# A minibinder at the paired tyrosines of a bacterial transcriptional repressor

A tyrosine, the first of two neighbours on one helix, stood at the centre of the site on this bacterial transcriptional repressor. Serines and methionines lay to one side of it, charged residues to the other, and an acidic loop ran nearby. The binder was a helical miniprotein of 74 residues. All structures and binding outcomes described here were computed, and none was measured.

Target sequence: MKSEQKPQDIEQTLISRLRDKGYKLTPQRREIIRILARDESHPGAMDILREVRKILPRISMSTVYYTLDMLKKEGFIKELEFYDTENRYDINVSDHINLVCTTCGKITDFMSDVHSFSESVEKETGFRPARMRFEYYGICRNCAGRNGR

Starting binder: SKEEEIVKQKLDKIEAIINANPNGEGSFEEYKELLDEAFDIYYDAMEKGTMTEKSLKKFKRLMQILLDHIEALQ

The predicted pose of the binder on its target:
Amino acid sequence: MKSEQKPQDIEQTLISRLRDKGYKLTPQRREIIRILARDESHPGAMDILREVRKILPRISMSTVYYTLDMLKKEGFIKELEFYDTENRYDINVSDHINLVCTTCGKITDFMSDVHSFSESVEKETGFRPARMRFEYYGICRNCAGRNGR
Amino acid sequence: SKEEEIVKQKLDKIEAIINANPNGEGSFEEYKELLDEAFDIYYDAMEKGTMTEKSLKKFKRLMQILLDHIEALQ
Repeated sequence: MKSEQKPQDIEQTLISRLRDKGYKLTPQRREIIRILARDESHPGAMDILREVRKILPRISMSTVYYTLDMLKKEGFIKELEFYDTENRYDINVSDHINLVCTTCGKITDFMSDVHSFSESVEKETGFRPARMRFEYYGICRNCAGRNGR
Repeated sequence: SKEEEIVKQKLDKIEAIINANPNGEGSFEEYKELLDEAFDIYYDAMEKGTMTEKSLKKFKRLMQILLDHIEALQ
């Protein structure tokens, strides 16, 4: 399994939430959700388009991007904005740490208890945290293992 | 860089079309077509290595404007 969470369970949860909000589950939306549920690397819209076109060859990028925007605005995914490359999409909407490789661009989750940090902020300042975005920028294991390149 | 200037010119044309109807009174189909055109420009430029940081910022801004117009029509 690509993680301890089964992709089919993640997919079904998103589908159920879409229907609860009154959205129609089109073939395009289903395939985009399926890719998001299976991808651990936080894909960009181009990555998603390539994967969806294997099943729906005529899908447009605008359909992909509009669907991702809708999922983001409903809170089903996060959009990670980058100034020097395309935005990435993260199905894990919980607070966590993203590990961004500056060599290959791969993004992976680091599951840490960031909840205690938010509790400390509220206790010490009275500020009520709503969400967090936390990235480490560095070099992933694969890129760190390459010599002479 | 001739290819980079062509990308800029294509994005400028999309911007001009958007600005011709600044209140978002175009049709869903018109905005979707502009989105597809902008993505074609983006995809081609990224594949060829001809996207500048300035053009990427403009592309992202135009995409958000188009998405906001589409949302208002939904």

That tyrosine, target Y65, met F39 from the binder's second helix and M63 and L67 from its third. Helix 2 also faced target S60, M61, S62 and M46. Helix 3 ran from the target loop at F82 to N87 across to target Y66, D69 and K73. Each candidate was built on the current lead and compared with it, beginning with this design.

## Candidate 1: D36→H

With D36→H, the binder was predicted to bind more weakly, and the starting design stayed. D36, on helix 2, had hydrogen-bonded to the backbone and side chain of target S62. The variant could not be placed reliably, but a bulkier, mostly neutral ring was probably a poor stand-in for a compact carboxylate.

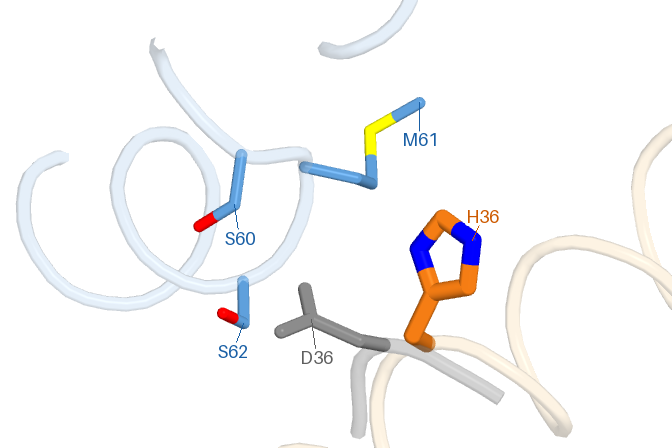
D36→H near target S60, M61 and S62, with the old side chain gray, the new one orange and target residues blue. These views use one predicted model apiece and draw its polar contacts as dashes; some don't hold up in repeat predictions, and the text doesn't count them.

## Candidate 2: M63→A and E71→N

The helix 3 substitutions M63→A and E71→N together outperformed the start in silico and gave a new lead. E71 had formed a salt bridge with target K73 while sitting close to the like charge of target D69. Neutral N71 hydrogen-bonded to D69 instead, plausibly relieving repulsion. A63 only grazed target Y65, against which methionine had packed, and binder L35 now reached that ring. Binder K32 also gained a hydrogen bond to target T63. Neither substitution could be credited alone.

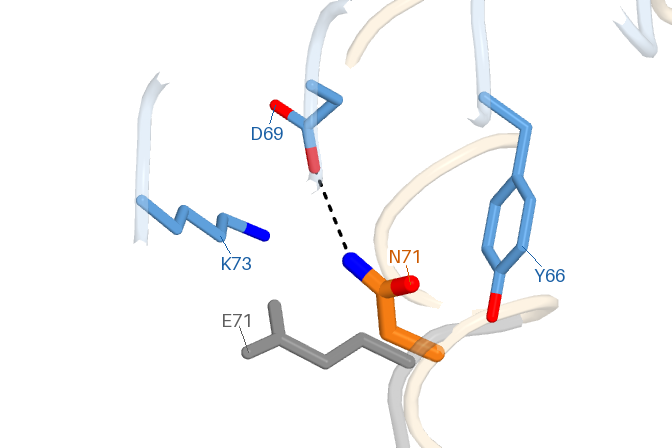
E71→N with target Y66, D69 and K73.

## Candidate 3: F39→V and N71→E

Combining F39→V with N71→E left predicted binding about the same, so the current lead stood. Valine kept the phenylalanine's nonpolar contacts with target M61 and Y65. Glutamate restored both the salt bridge to target K73 and the unfavorable approach to target D69, while binder Q64 gained hydrogen bonds to target D69 and K72. Gains and losses may have cancelled.

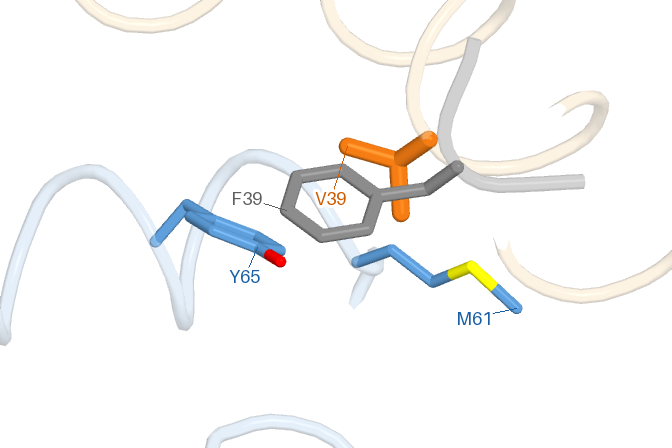
F39→V beside target M61 and Y65.

## Candidate 4: E53→P

The predicted effect of E53→P was neutral, and it was not kept. E53 had only brushed target Y83, and proline made no consistent contact. Proline usually disrupts helices, but it was probably tolerated because this position lay near the beginning of helix 3.

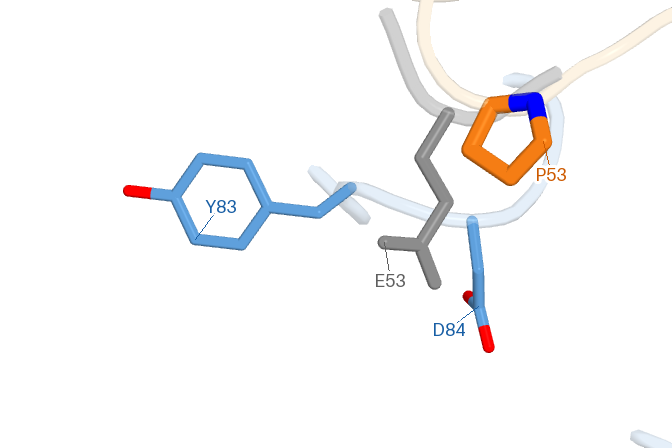
E53→P near target Y83 and D84.

## Candidate 5: Y42→F

Y42→F was predicted to boost binding and was carried forward. On helix 2, Y42 had rested against target E86 and hydrogen-bonded to its backbone. Phenylalanine kept the packing without the bond. Binder Y43 now also leaned on E86, and binder D36 gained a hydrogen bond to the backbone of target M61. Removing the hydroxyl may have let the helix settle more favorably.

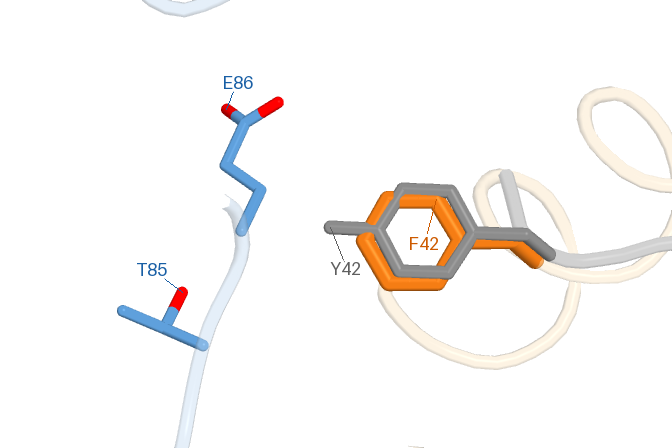
Y42→F beside target T85 and E86.

## Candidate 6: K60→T

K60→T had a strongly negative predicted effect and was set aside. From helix 3, K60 had reached into the target loop, hydrogen-bonding to the backbone of F82 and T85 and to N87. The variant had no dependable binding geometry. Threonine was presumably too short to replace an ammonium group held among backbone carbonyls.

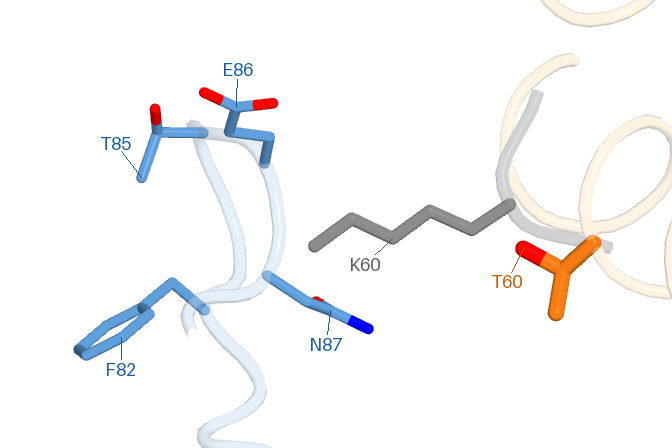
K60→T with target F82, T85, E86 and N87.

## Candidate 7: L35→N and D36→L

The candidate carrying L35→N and D36→L was far inferior by the score. L35 had lain against target S62 and Y65, while D36 had hydrogen-bonded to the backbone of target M61 and S62 and to the serine hydroxyl. No convincing complex emerged. The pair put a polar group at a packing position and a hydrocarbon at a hydrogen-bonding one, and either mismatch could have been costly.

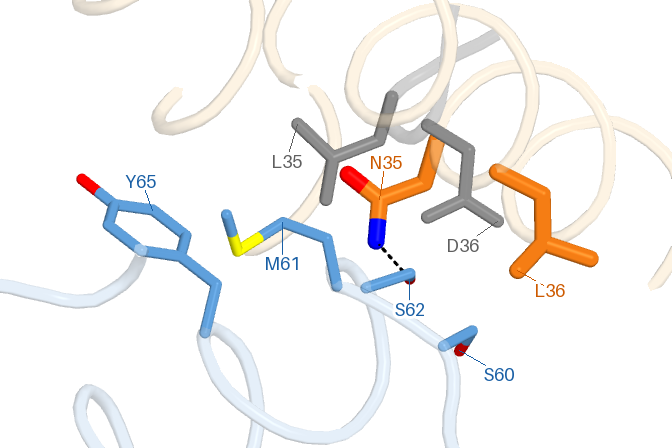
L35→N and D36→L facing target S60, M61, S62 and Y65.

## Candidate 8: D36→A and E53→K

Together, D36→A and E53→K were predicted to diminish binding greatly, and the binder's placement became uncertain. Alanine removed the carboxylate that had held target M61 and S62, while lysine replaced a glutamate resting on target Y83. Since position 53 had tolerated proline, the loss of D36 was the likelier cause.

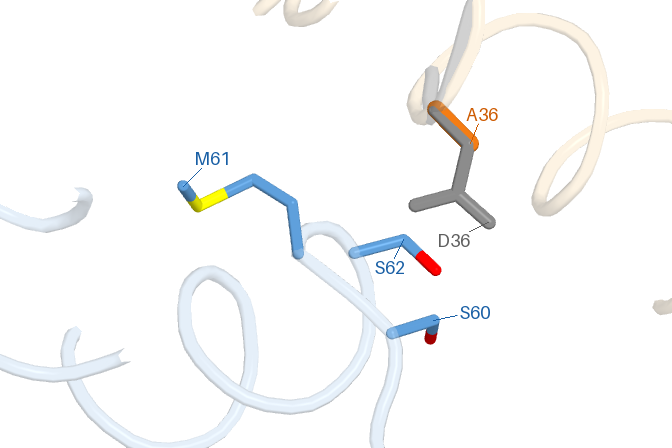
D36→A near target S60, M61 and S62, with the variant laid onto the earlier design's pose.

## Candidate 9: Q74→I

Q74→I made little difference in silico and was not adopted. At the binder's C terminus, isoleucine packed against target Y66, which glutamine had scarcely reached. However, binder K32 lost its contact with that ring, and binder D36 its bond to the target M61 backbone, perhaps offsetting the gain.

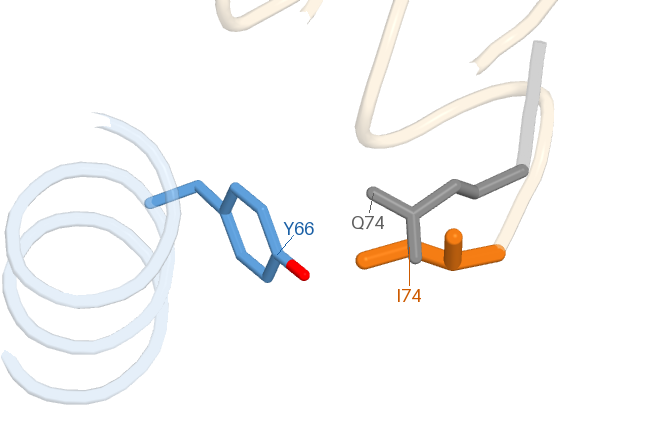
Q74→I beside target Y66.

## Candidate 10: F28→V and F39→R

With F28→V and F39→R, the binder was predicted to bind far more weakly, and it found no reliable position. F28 had covered target Y66, and F39 had lain against target M61 and Y65. Valine may have fallen short of its partner, while arginine would have brought a charge onto a nonpolar patch. Their separate costs were unknown.

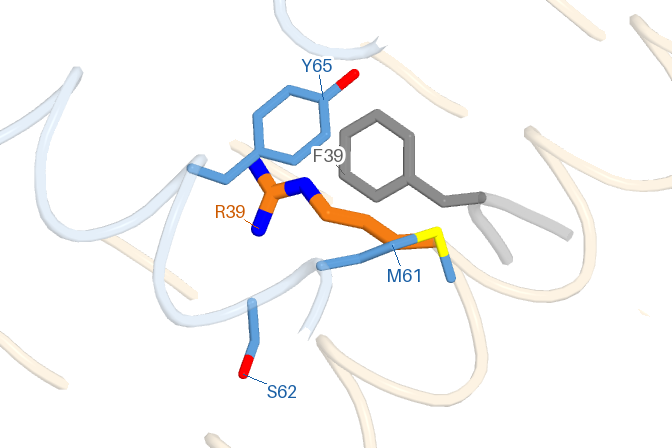
F39→R with target M61, S62 and Y65.

## Candidate 11: F39→D and Y43→W

The pairing of F39→D and Y43→W underperformed by a wide margin in silico, without a well-defined complex. Aspartate would have been costly to strip of water beside target M61 and Y65. Y43 had packed among target M46, M61 and E86, hydrogen-bonding to E86 and the M46 backbone, an arrangement that the larger tryptophan may not have reproduced.

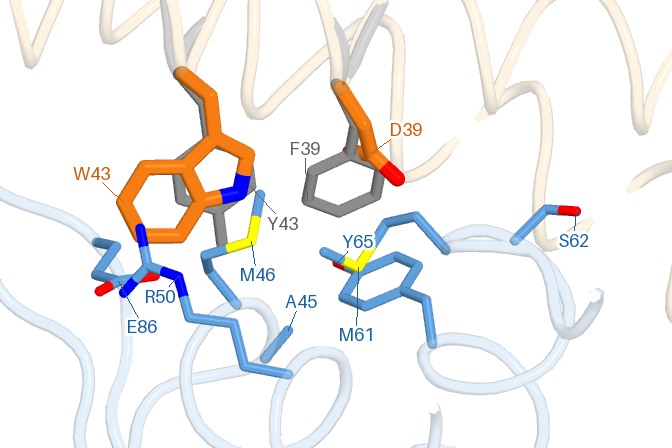
F39→D and Y43→W near target M46, M61, Y65 and E86, with the variant laid onto the earlier design's pose.

## Candidate 12: F42→Y and L67→K

For F42→Y with L67→K, the predicted effect was strongly negative, and no trustworthy pose resulted. Tyrosine at position 42, beside target E86, had been accommodated in earlier leads, so suspicion fell mainly on the lysine. L67 had nestled against target Y65, Y66 and D69. A long, charged side chain probably fitted poorly there despite the nearby acid.

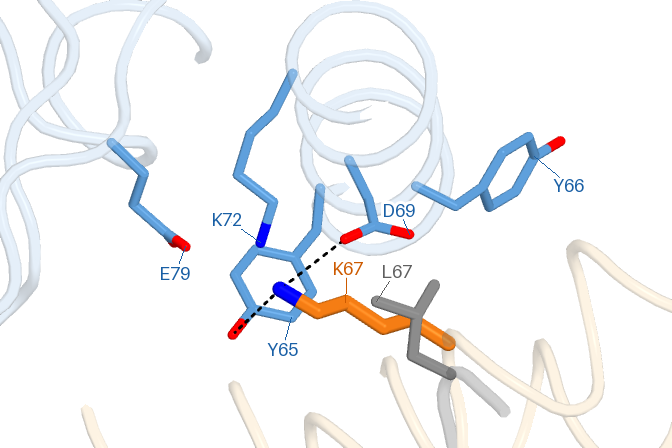
L67→K among target Y65, Y66, D69, K72 and E79.

## Candidate 13: D36→P and Y43→L

D36→P and Y43→L made a candidate that was far inferior by the score and could not be docked with confidence. Proline lacked the carboxylate that had engaged target M61 and S62, and it may also have distorted helix 2. Leucine could not supply the tyrosine's hydrogen bonds to target M46 and E86, though its share of the loss was unresolved.

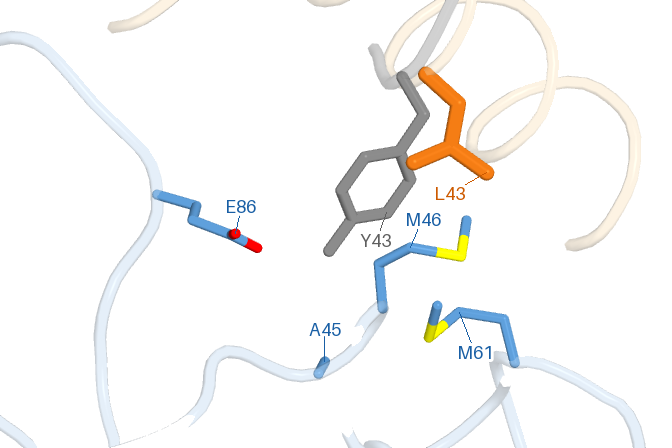
Y43→L near target A45, M46, M61 and E86, with the variant laid onto the earlier design's pose.

## Candidate 14: D36→M

D36→M alone was predicted to diminish binding sharply, leaving the binder without a settled orientation. Methionine, though flexible, is a poor hydrogen-bond acceptor. This single substitution supported the inference that the backbone of target M61 and S62, together with the serine hydroxyl, called for a compact, strong acceptor.

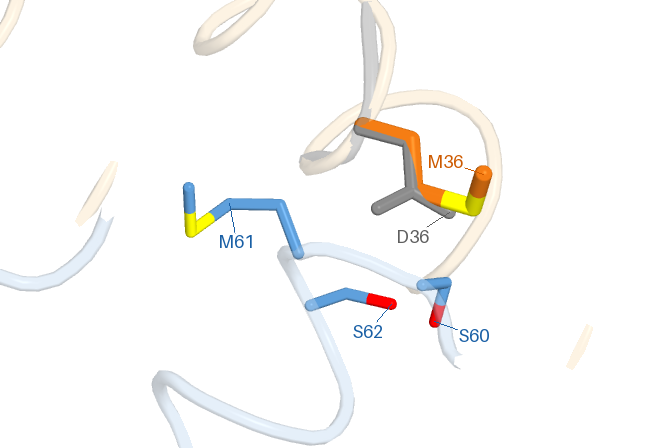
D36→M near target S60, M61 and S62, with the variant laid onto the earlier design's pose.

## Candidate 15: Y43→F and E53→K

The candidate with Y43→F and E53→K underperformed the current lead in silico. F43 packed against target M46, L49 and M61 but lost the hydroxyl's bonds to target M46 and E86. K53 formed a salt bridge with target D84. Elsewhere, binder F28 and K32 came away from target Y66, and binder D36 lost its bond to target M61. These losses apparently outweighed the salt bridge and other new contacts.

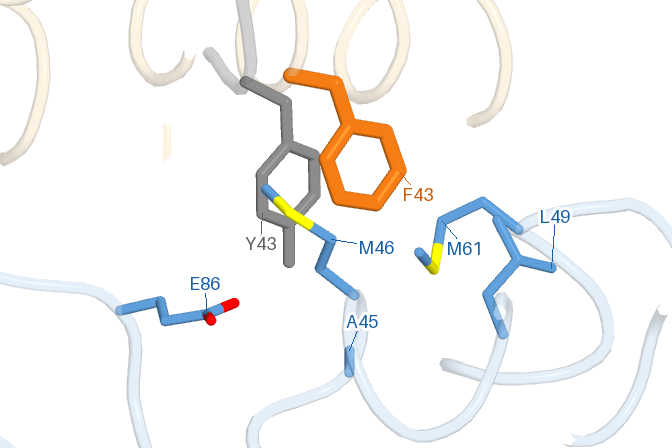
Y43→F with target A45, M46, L49, M61 and E86.

## Candidate 16: Y43→F and L56→Y

When Y43→F was joined by L56→Y, the predicted effect was negative. F43 retained the tyrosine's packing without its hydrogen bonds. On helix 3, L56 had rested on target D84 and T85, whereas Y56 hydrogen-bonded to the backbone of target F82 and T85. Binder K60 lost its bonds to those same residues, suggesting that tyrosine had displaced a better partner for the loop.

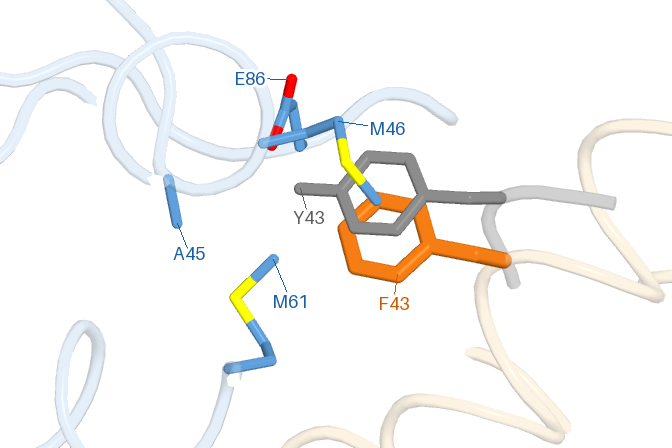
Y43→F beside target A45, M46, M61 and E86.

## Candidate 17: K32→Q and I70→V

A binder bearing K32→Q and I70→V was predicted to bind more weakly, and the current lead held. K32 had stretched along target S62 and Y66 and hydrogen-bonded to target T63, but glutamine made only glancing contact. V70 still packed against target Y66, as isoleucine had. The contacts pointed toward position 32, although neither substitution was tested alone.

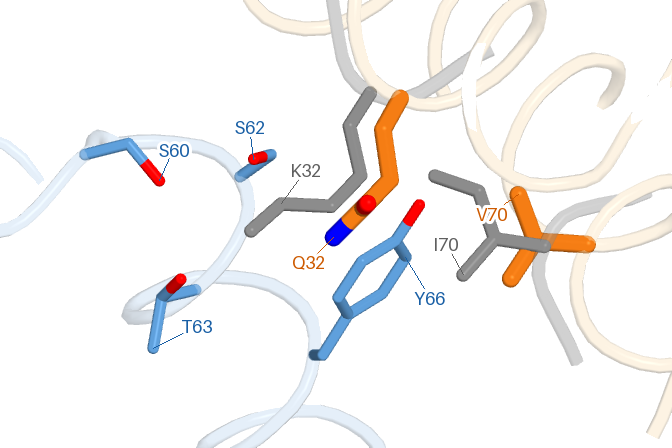
K32→Q and I70→V with target S60, S62, T63 and Y66.

## Candidate 18: Y43→E and L67→A

With Y43→E and L67→A, the binder was predicted to bind far more tightly, and it became the current lead. E43 kept only the packing against target M46, while A67 still touched target Y65, Y66 and D69. Binder K32 gained a hydrogen bond to target S62, binder Q64 bonded to target D69, and binder K60 settled against target E86.

The smaller alanine may have let helix 3 sit closer to the target. The contacts did not explain why giving up the bonds of Y43 was compatible with so large a gain, and the credit belonged to the pair.

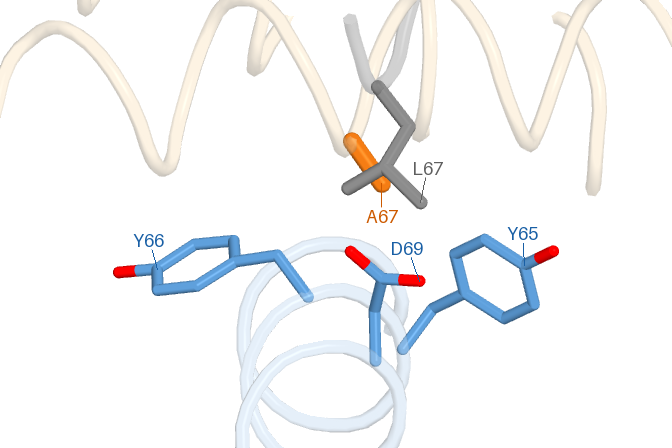
L67→A against target Y65, Y66 and D69.

## Candidate 19: L35→F

L35→F was inferior by the score and was not retained. Phenylalanine met target S62 and Y65, as leucine had. Yet binder K32 lost its contacts with target T63 and Y66, and binder D36 its bond to the target M61 backbone. The larger ring may have nudged helix 2 away from these partners.

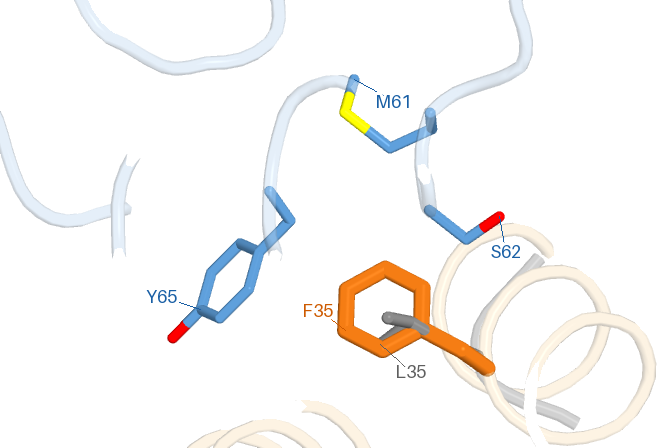
L35→F beside target M61, S62 and Y65.

## The final design

Candidate 18 was the best overall and far outperformed the start in silico, with a confidently predicted interface. It carried Y42→F, Y43→E, M63→A, L67→A and E71→N.

Final binder: SKEEEIVKQKLDKIEAIINANPNGEGSFEEYKELLDEAFDIFEDAMEKGTMTEKSLKKFKRLAQILADHINALQ

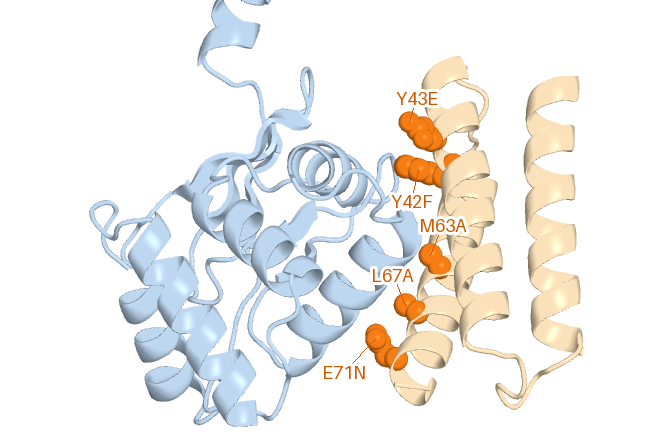
The final complex, with the target pale blue, the binder pale orange and side chains that differ from the start as orange spheres.

## What the target wanted from a binder

The predictions favored two polar anchors on the binder: an aspartate at 36 to accept hydrogen bonds from target M61 and S62, and a lysine at 60 to donate them to the target loop at F82, T85 and N87. Every candidate that replaced either fared worse. Binder K32 appeared to reinforce the first anchor through target S60, S62 and T63.

Around target M61, Y65 and Y66, the predictions favored nonpolar side chains of fitting size: binder F28, L35, F39 and I70, with small alanines at 63 and 67. Phenylalanine was preferred to tyrosine at binder position 42, beside target E86. The best design also set E43 against target M46 and a neutral N71 beside target D69, although these, like the alanines, were supported only in pairs. Binder positions 53 and 74 each tolerated a substitution without gain.

The predictions weighed against added bulk at binder position 35. Less directly, through paired substitutions, they also discouraged either charge at 39, a lysine at 67, and a side chain at 56 that competed with binder K60 for the target's backbone.